# Nanobody edits at the surface of a DUF4180 protein

The starting design is a 118-residue nanobody that sits across several loops and a helical patch of its target, a DUF4180 domain-containing protein from Cytophagales. All structures and outcomes here are computed predictions, untested by experiment.

Target sequence: MQVVLDSANINICYDPARKRLYQTWKGYLSVEEFIIAIDISLEYFRKHDINSILSDTTDQAVLAKEGSDYAARVTQEMVKLGLEKIAFVMPKSFFAKLAVEDYTRNTHGRMVGHFSTREEADNWLDKIN

Starting design: QVQLVESGGGLVQAGGSLRLSCVVSGSVSRIVEWGWYRQAPGKQRELVAAILDAGGTYYVDSVKGRFTISKDNAKKTVYLQMNSLKPEDTADYFCNLLILGRGIYDVWGQGTQVTVSS

Structure prediction before any mutation:
């Protein structure tokens, strides 16, 4: 497990054995901070063999629509680079949950999973192999 | 340290109204979201209505037009006005806060029972 980014509101780790990025979101991020984190994740897709993302949004506060729209657009590039599945650990915030659900509708649903725990999310992503 | 006290539940006939209140006590950091949830016997707890600190609201479809969530920041209180009550609204109703610290953490009240008779 390699640390890609570690700040107060976002941690990103890379597991080369699983070909996976792990994103852990905490609290309130500005749209600019969110976009930077998404761009760093995309750069890792360009440099490494990655086929899955676990996005832990448990503690994420509501995000402006511009951010989630950007993430949906970047996801299309990640698919071209090998992304097969994205698992969300769902947020406590109802409004943040609505944002994740909107993202899922704008991304083909078979590639997106929603889970209560990181373990469930990891197990689902492990089925790619 | 942070406590939520719900009040205003009770027994009411179908078509009636109730107003639930939830008062926040203790020291709180920034509250970002308020919610009312309910749990009927044998069912999972579900969101009924939510309000952002900035004022945006959400209602589950089954209560739209009948229930209104509102808040009073000065009194640290959230309300649920419940009109045109139906027997299927019978449940324990729980107040919920989301508080911003390093991450998001939630606080729950003990609940107040609403029973709607036919």
């Amino acid at each position: 497990m390699q640390v890609v980014l570690d700040s107060a509101n976002i941690n990103i780790c890379y597991d080369p054995a699983r070909k996976r990025l792990y994103q852990t979101w905490k609290g309130y991020l500005s749209v600019e901070e969110f976009i930077i984190a998404i761009d760093i994740s995309l750069e890792y897709f360009r440099k490494h063999d990655i086929n899955s993302i676990l996005s832990d949004t448990t503690d994420q506060a509501v995000l402006a629509k511009e951010g989630s729209d950007y993430a949906a657009r970047v996801t299309q590039e990640m698919v071209k680079l090998g992304l097969e599945k994205i698992a969300f650990v769902m947020p406590k915030s109802f409004f943040a949950k609505l944002a994740v659900e909107d993202y899922t509708r704008n991304t083909h649903g078979r590639m997106v999973g929603h889970f209560s725990t990181r373990e469930e999310a990891d197990n689902w992503l492990d089925k790619i192999n | 340290q942070v406590q939520l006290v719900e009040s205003g539940g009770g027994l009411v006939q179908a078509g009636g109204s109730l107003r639930l209140s939830c008062v926040v006590s203790g020291s709180v950091s920034r509250i970002v979201e308020w919610g009312w949830y309910r749990q009927a016997p044998g069912k999972q707890r579900e969101l009924v209505a939510a309000i952002l600190d900035a004022g945006g609201t959400y209602y589950v479809d089954s209560v739209k037009g009948r229930f209104t969530i509102s808040k009073d920041n000065a009194k640290k209180t959230v309300y649920l006005q419940m009109n045109s009550l139906k027997p299927e609204d019978t449940a324990d109703y729980f107040c919920n806060l989301l508080i911003l610290g390093r991450g998001i953490y939630d606080v729950w009240g003990q609940g107040t029972q609403v029973t709607v008779s036919s």

Numbering is sequential along each chain, with no antibody scheme applied. Binder framework residue L47 and CDR2 residues A50, L52 and Y58 gather around the target's helical F94 and F95. In CDR1, E33 hydrogen-bonds to target S93 and the backbone of F94. CDR3 meets the loops, placing L98 on target S93, L100 on target G27, and I104 on target D59.

## 1. G103R

The CDR3 edit G103R leaves predicted binding about as it is. Glycine only grazes target D59, whereas arginine rests against it and forms a salt bridge. The charges are complementary, but the pairing brings no clear benefit, and the starting design stays.

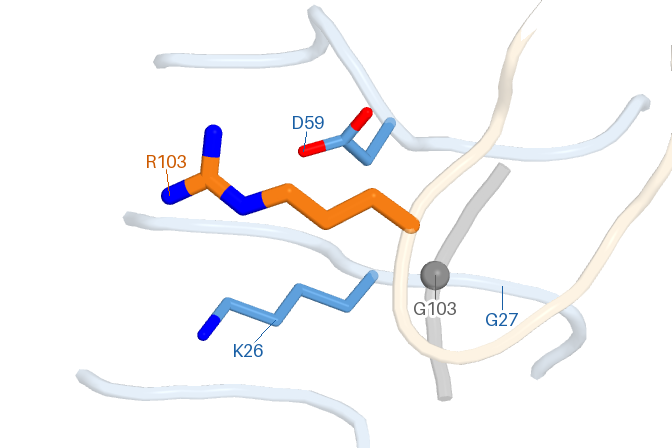
G103R near target K26, G27 and D59, with the old side chain gray, the new one orange and target residues blue. These views use one predicted model apiece and draw its polar contacts as dashes; the text goes by what most predictions agree on, which may be fewer bonds.

## 2. G56N

Next to the best design so far, the G56N candidate is predicted to bind about equally well. Glycine and asparagine at this CDR2 position both just brush target F95, so the small polar side chain appears to add little. The edit is not kept.

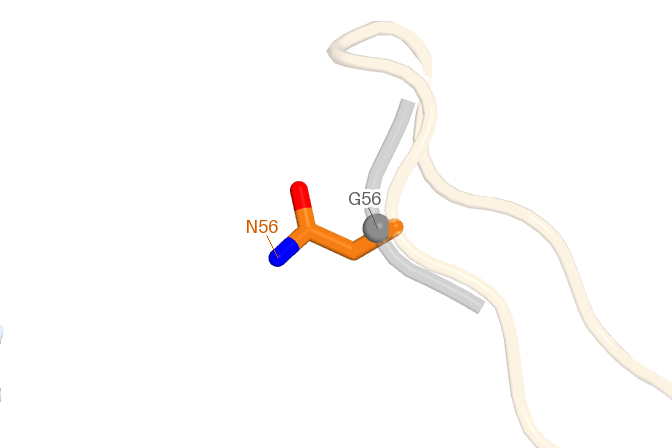
G56N, with no target residue close enough to be drawn.

## 3. I104R

Modelling places I104R far below the best design so far. In CDR3, isoleucine lies against target D59 while its backbone hydrogen-bonds to target K92. With arginine, the binder has no reliable placement. A long, charged side chain may fit this spot poorly despite the nearby acid, and the edit is dropped.

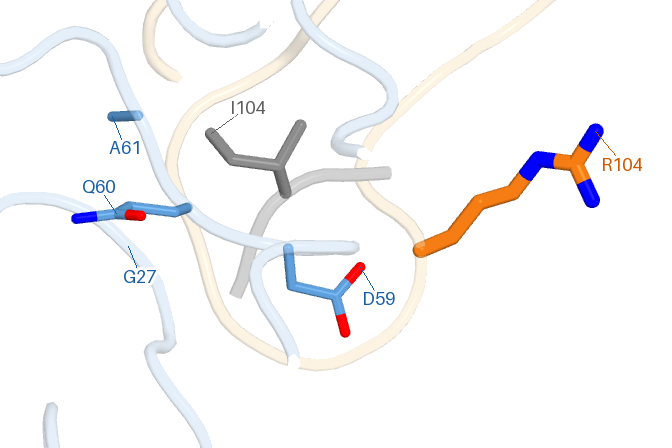
I104R laid onto the earlier design's pose, with target G27, D59, Q60 and A61.

## 4. G103K

After G103K, predicted binding improves. Lysine settles against target D59, which glycine hardly reached, and a positive side chain plausibly suits this acidic neighbour. Arginine also reached D59 and even formed a salt bridge, so the contacts do not explain why only lysine helps. G103K is carried forward.

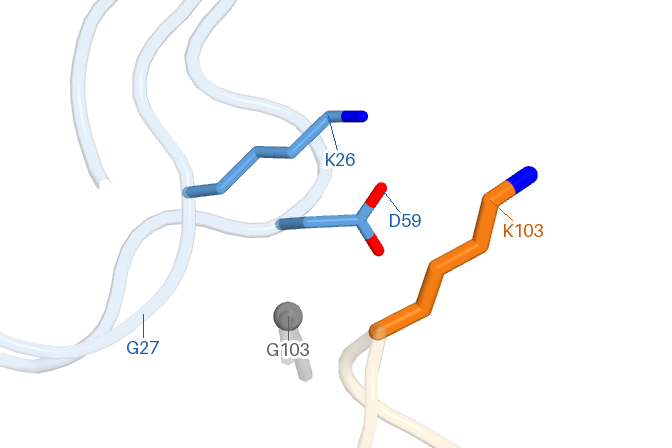
G103K with target K26, G27 and D59.

## 5. I51L, L52F and Y58R

Together, I51L, L52F and Y58R leave the modelled hold on the target far looser. Before these CDR2 edits, I51 skims target F95, L52 contacts target V62 and F95, and Y58 covers target F94, F95 and L98. Afterwards, no dependable pose emerges. Charge against this hydrophobic patch or crowding at position 52 could be responsible, but the effects cannot be separated. None is kept.

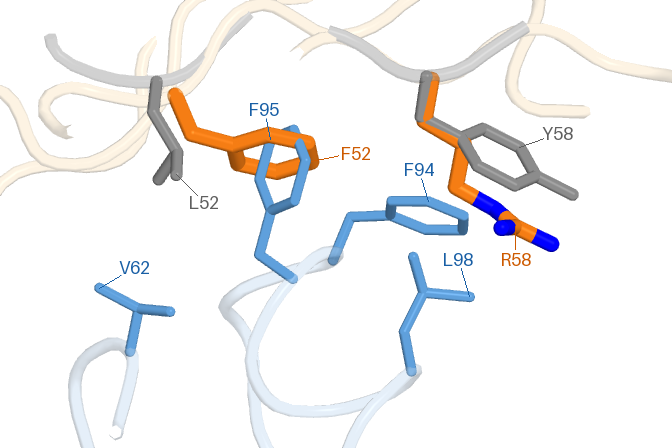
Y58R and L52F laid onto the earlier design's pose, with target V62, F94, F95 and L98.

## 6. I51Q, Y58W and K103R

The predicted outcome of I51Q, Y58W and K103R is no real change in binding. Binder position 51 remains marginal to target F95. Tryptophan keeps the contacts with target F94 and F95 but not target L98, suggesting that another aromatic ring can serve here. R103 gains a salt bridge to target D59 but also approaches the positive target K92, which may offset it. The best design so far stands.

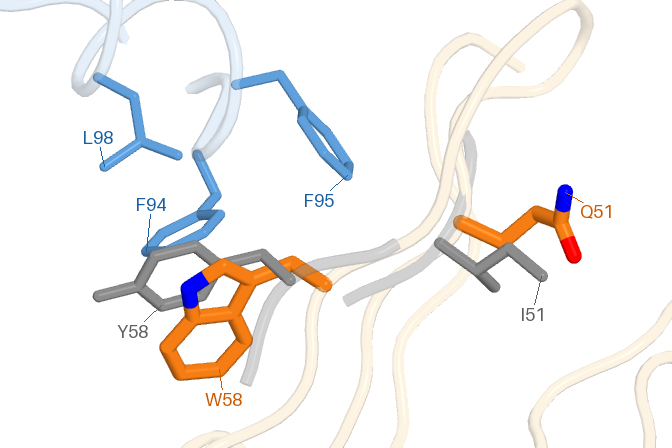
Y58W and I51Q with target F94, F95 and L98.

## 7. E33Q, L52V and I104D

Spanning all three CDRs, E33Q, L52V and I104D greatly weaken predicted binding. E33 had hydrogen-bonded to target S93 and F94, L52 had met target V62 and F95, and the I104 backbone had bonded to target D59 and K92. The candidate cannot be placed with confidence. Removing the charge at 33 and putting an acid beside target D59 are both plausible causes, and all three edits are discarded.

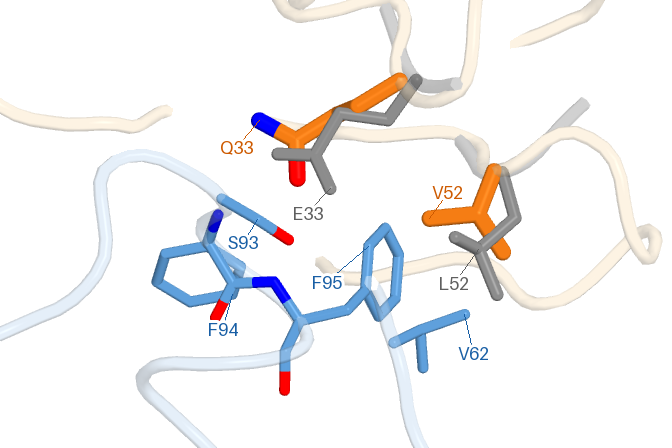
E33Q and L52V laid onto the earlier design's pose, with target V62, S93, F94 and F95.

## 8. L52A

Compared with the best design so far, the L52A candidate is expected to bind about as well. Alanine still touches target F95 but no longer reaches target V62, and binder Y58 loses its contact with target L98. Leucine's bulk therefore seems dispensable, though the edit is not adopted.

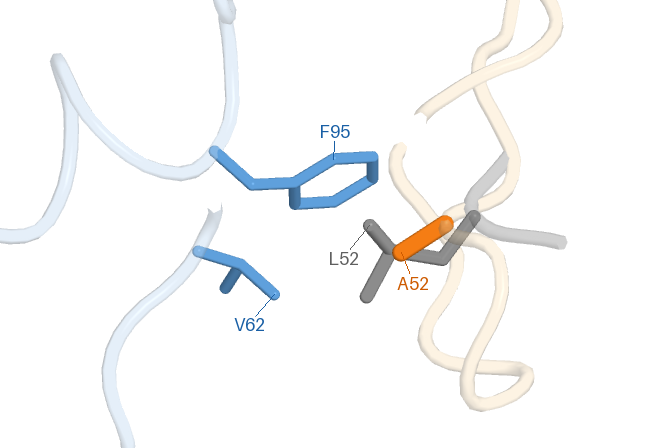
L52A with target V62 and F95.

## 9. E33D, L98V and I104Y

Prediction puts the candidate with E33D, L98V and I104Y far below the best design so far. Two binder side chains that met target S93 become shorter, while the one against target D59 and K92 becomes a bulky ring. No trustworthy pose results. Lost reach or crowding could explain this, without singling out any edit, and none is retained.

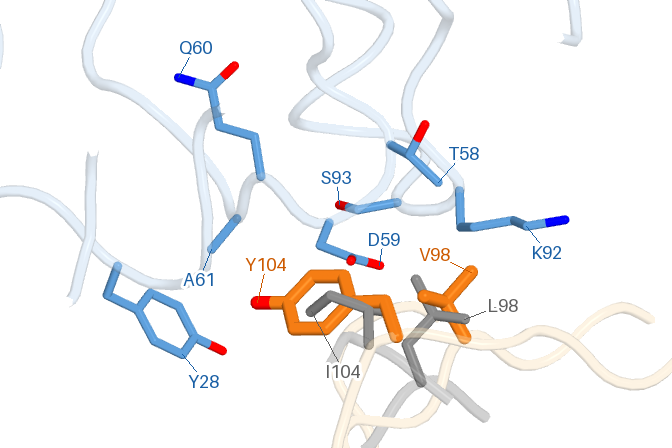
I104Y and L98V with target residues including D59, A61, K92 and S93.

## 10. R102G, K103R and Y105S

Predicted binding after R102G, K103R and Y105S is essentially unchanged. In CDR3, R102 has no lasting target contact and its glycine replacement only grazes target K26. Position 105 has no steady partner either way. R103 again pairs with target D59 while sitting near the like charge of target K92. These edits are set aside.

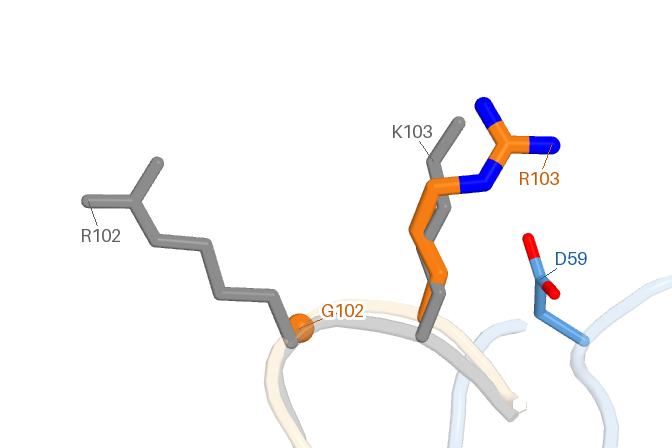
K103R and R102G with target D59.

## 11. G56R, L100Y and R102D

G56R, L100Y and R102D leave the computed hold on the target tighter. R56 now leans on target F95, which glycine scarcely touched. Y100 keeps leucine's contact with target G27, extends to target Y28 and hydrogen-bonds to target N9. D102 only brushes target K26.

Arginine can lie along an aromatic ring, and tyrosine offers both a broad face and a hydroxyl. Either could contribute, but the gain belongs to the set, and all three edits are carried forward with G103K.

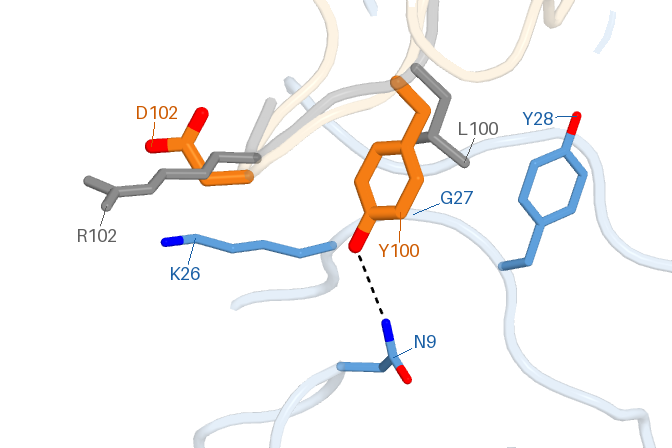
L100Y and R102D with target N9, K26, G27 and Y28.

## 12. E33K

The outcome of E33K is a large loss of predicted binding. Glutamate hydrogen-bonds to target S93 and the F94 backbone, where a loop enters a helix. Such sites often expose backbone NH groups that welcome a negative hydrogen-bond acceptor. Lysine cannot fill that role, which may be why the candidate finds no convincing pose. E33 stays.

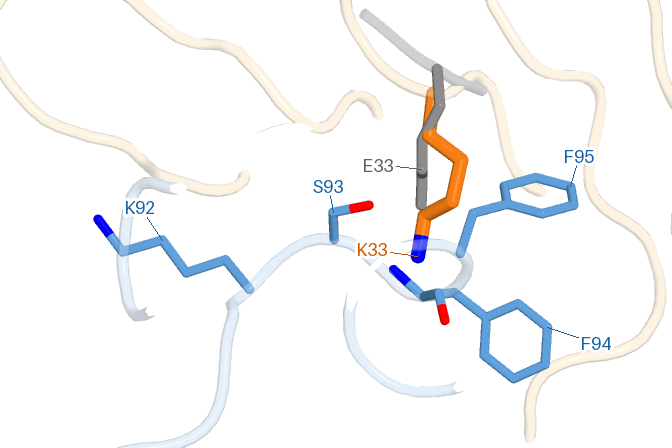
E33K laid onto the earlier design's pose, with target K92, S93, F94 and F95.

## 13. Y100D

The CDR3 edit Y100D sharply weakens predicted binding. Aspartate loses the hydrogen bond to target N9 and the contact with G27, and hardly reaches Y28. A new bond from binder E33 to the target F95 backbone does not compensate. Since leucine also covered target G27, this site appears to prefer a larger, mostly nonpolar side chain. Y100 is retained.

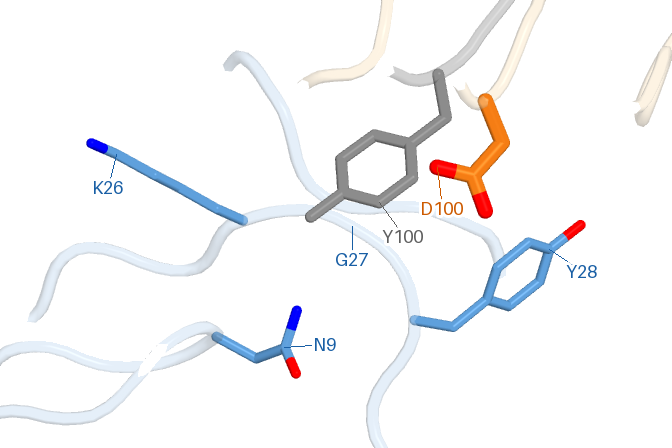
Y100D with target N9, K26, G27 and Y28.

## 14. E33L, R56I and I104L

Next to the best design so far, the candidate with E33L, R56I and I104L is predicted to bind far worse. The edits remove the carboxylate that bonds to target S93 and F94, shorten the side chain on target F95, and reshape the one against target D59, A61 and K92. The resulting placement is too uncertain to show which change matters, and the set is dropped.

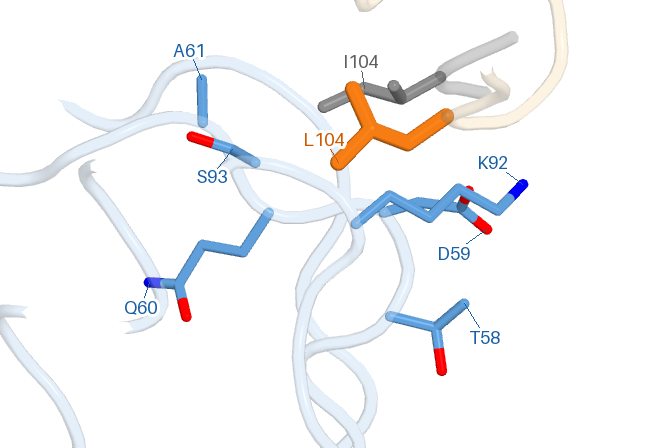
I104L laid onto the earlier design's pose, with target residues including D59, A61 and K92.

## 15. E33L

Modelling ranks E33L alone far below the best design so far. Leucine's side chain cannot replace glutamate's hydrogen bonds to target S93 and F94, and again no reliable pose appears. This edit is enough to produce a loss like that of candidate 14, leaving the effects of R56I and I104L unknown. It is not kept.

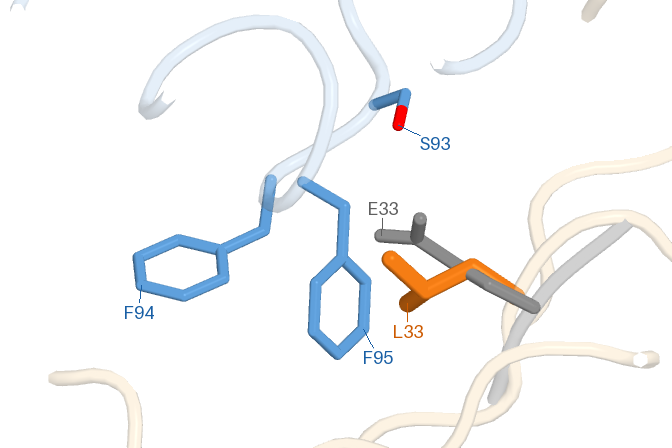
E33L laid onto the earlier design's pose, with target S93, F94 and F95.

## 16. L98Y

L98Y leaves the binder's predicted hold much looser. Leucine at this CDR3 position rests on target S93, and tyrosine reaches target K92 as well. However, binder K103 loses its contact with target D59, and I104 loses its backbone hydrogen bond to target K92. The larger ring probably displaces the neighbouring part of CDR3, and leucine stays.

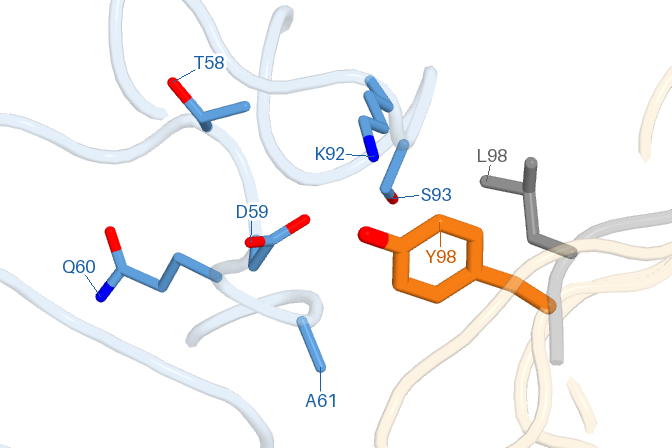
L98Y with target residues including D59, K92 and S93.

## 17. L52A

After L52A, now made alongside the edits from candidate 11, predicted binding improves. Alanine again keeps target F95 and gives up target V62, but this time binder V32 in CDR1 gains a contact with target A61. The smaller side chain may let the binder settle differently. Since the same edit was neutral in candidate 8, its benefit appears to depend on the surrounding sequence. L52A is carried forward.

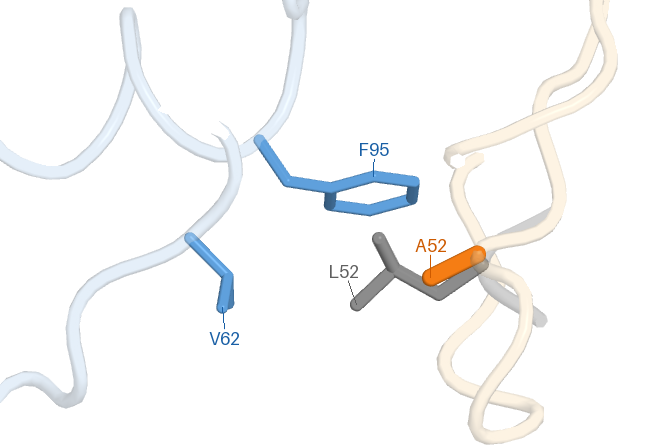
L52A with target V62 and F95.

## 18. Y58G, L98S and I104V

The computed outcome of Y58G, L98S and I104V is a large loss of binding. G58 only skims target F94 and F95, which tyrosine covered, and S98 loses steady contact with target S93. V104 still meets target D59 but loses A61, K92 and the backbone hydrogen bonds. Although binder A50 gains contact with target F94, the smaller side chains together appear to thin the interface too much. None is kept.

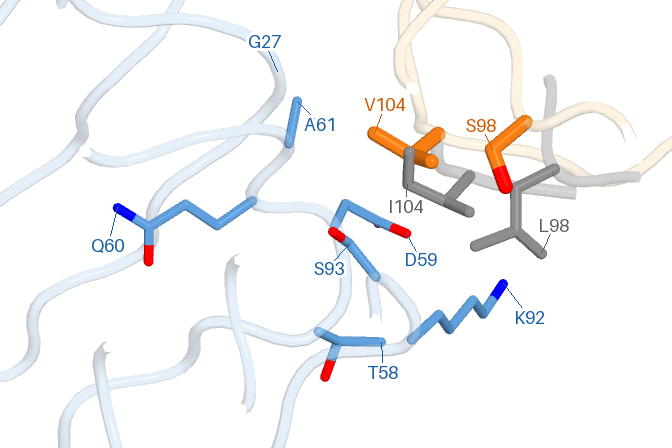
I104V and L98S with target residues including D59, A61, K92 and S93.

## The final design

The best design overall is candidate 17, carrying L52A, G56R, L100Y, R102D and G103K. It is predicted to bind far better than the start, with moderate confidence in the modelled interface. In this complex, binder R30 lies against target Y28, while Y100 retains only its contact with target G27.

Final sequence: QVQLVESGGGLVQAGGSLRLSCVVSGSVSRIVEWGWYRQAPGKQRELVAAIADAGRTYYVDSVKGRFTISKDNAKKTVYLQMNSLKPEDTADYFCNLLIYGDKIYDVWGQGTQVTVSS

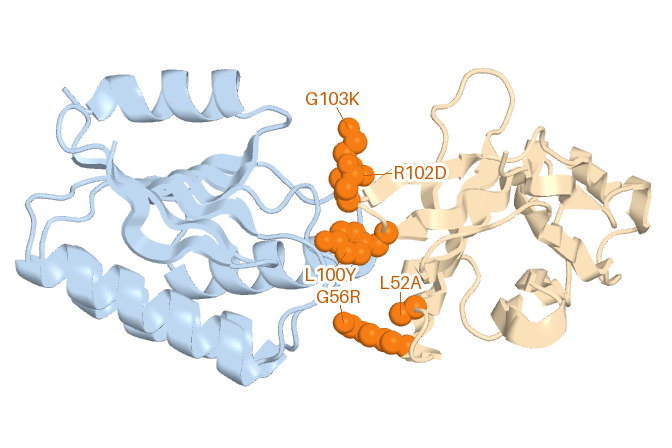
The final complex, with the target pale blue, the binder pale orange and side chains that differ from the start as orange spheres.

## What this target wants from a binder

The predictions favor glutamate at binder position 33, hydrogen-bonded to target S93 and the F94 backbone. Around target F94 and F95, they favor nonpolar cover from binder L47 and A50 and an aromatic ring at 58. Alanine at 52 helps once R56, Y100 and D102 are present, a trio supported as a group.

Along the target loops, the favored CDR3 has leucine at 98, a large side chain such as tyrosine at 100, and lysine at 103 beside target D59. Isoleucine at 104 completes the fit, with its backbone bonded to target D59 and K92.

The predictions argue against lysine or leucine at binder position 33, a bulky ring at 98, aspartate at 100, arginine at 104, and shrinking 58, 98 and 104 together. An added contact or salt bridge does not by itself mean better predicted binding, especially when it costs existing hydrogen bonds.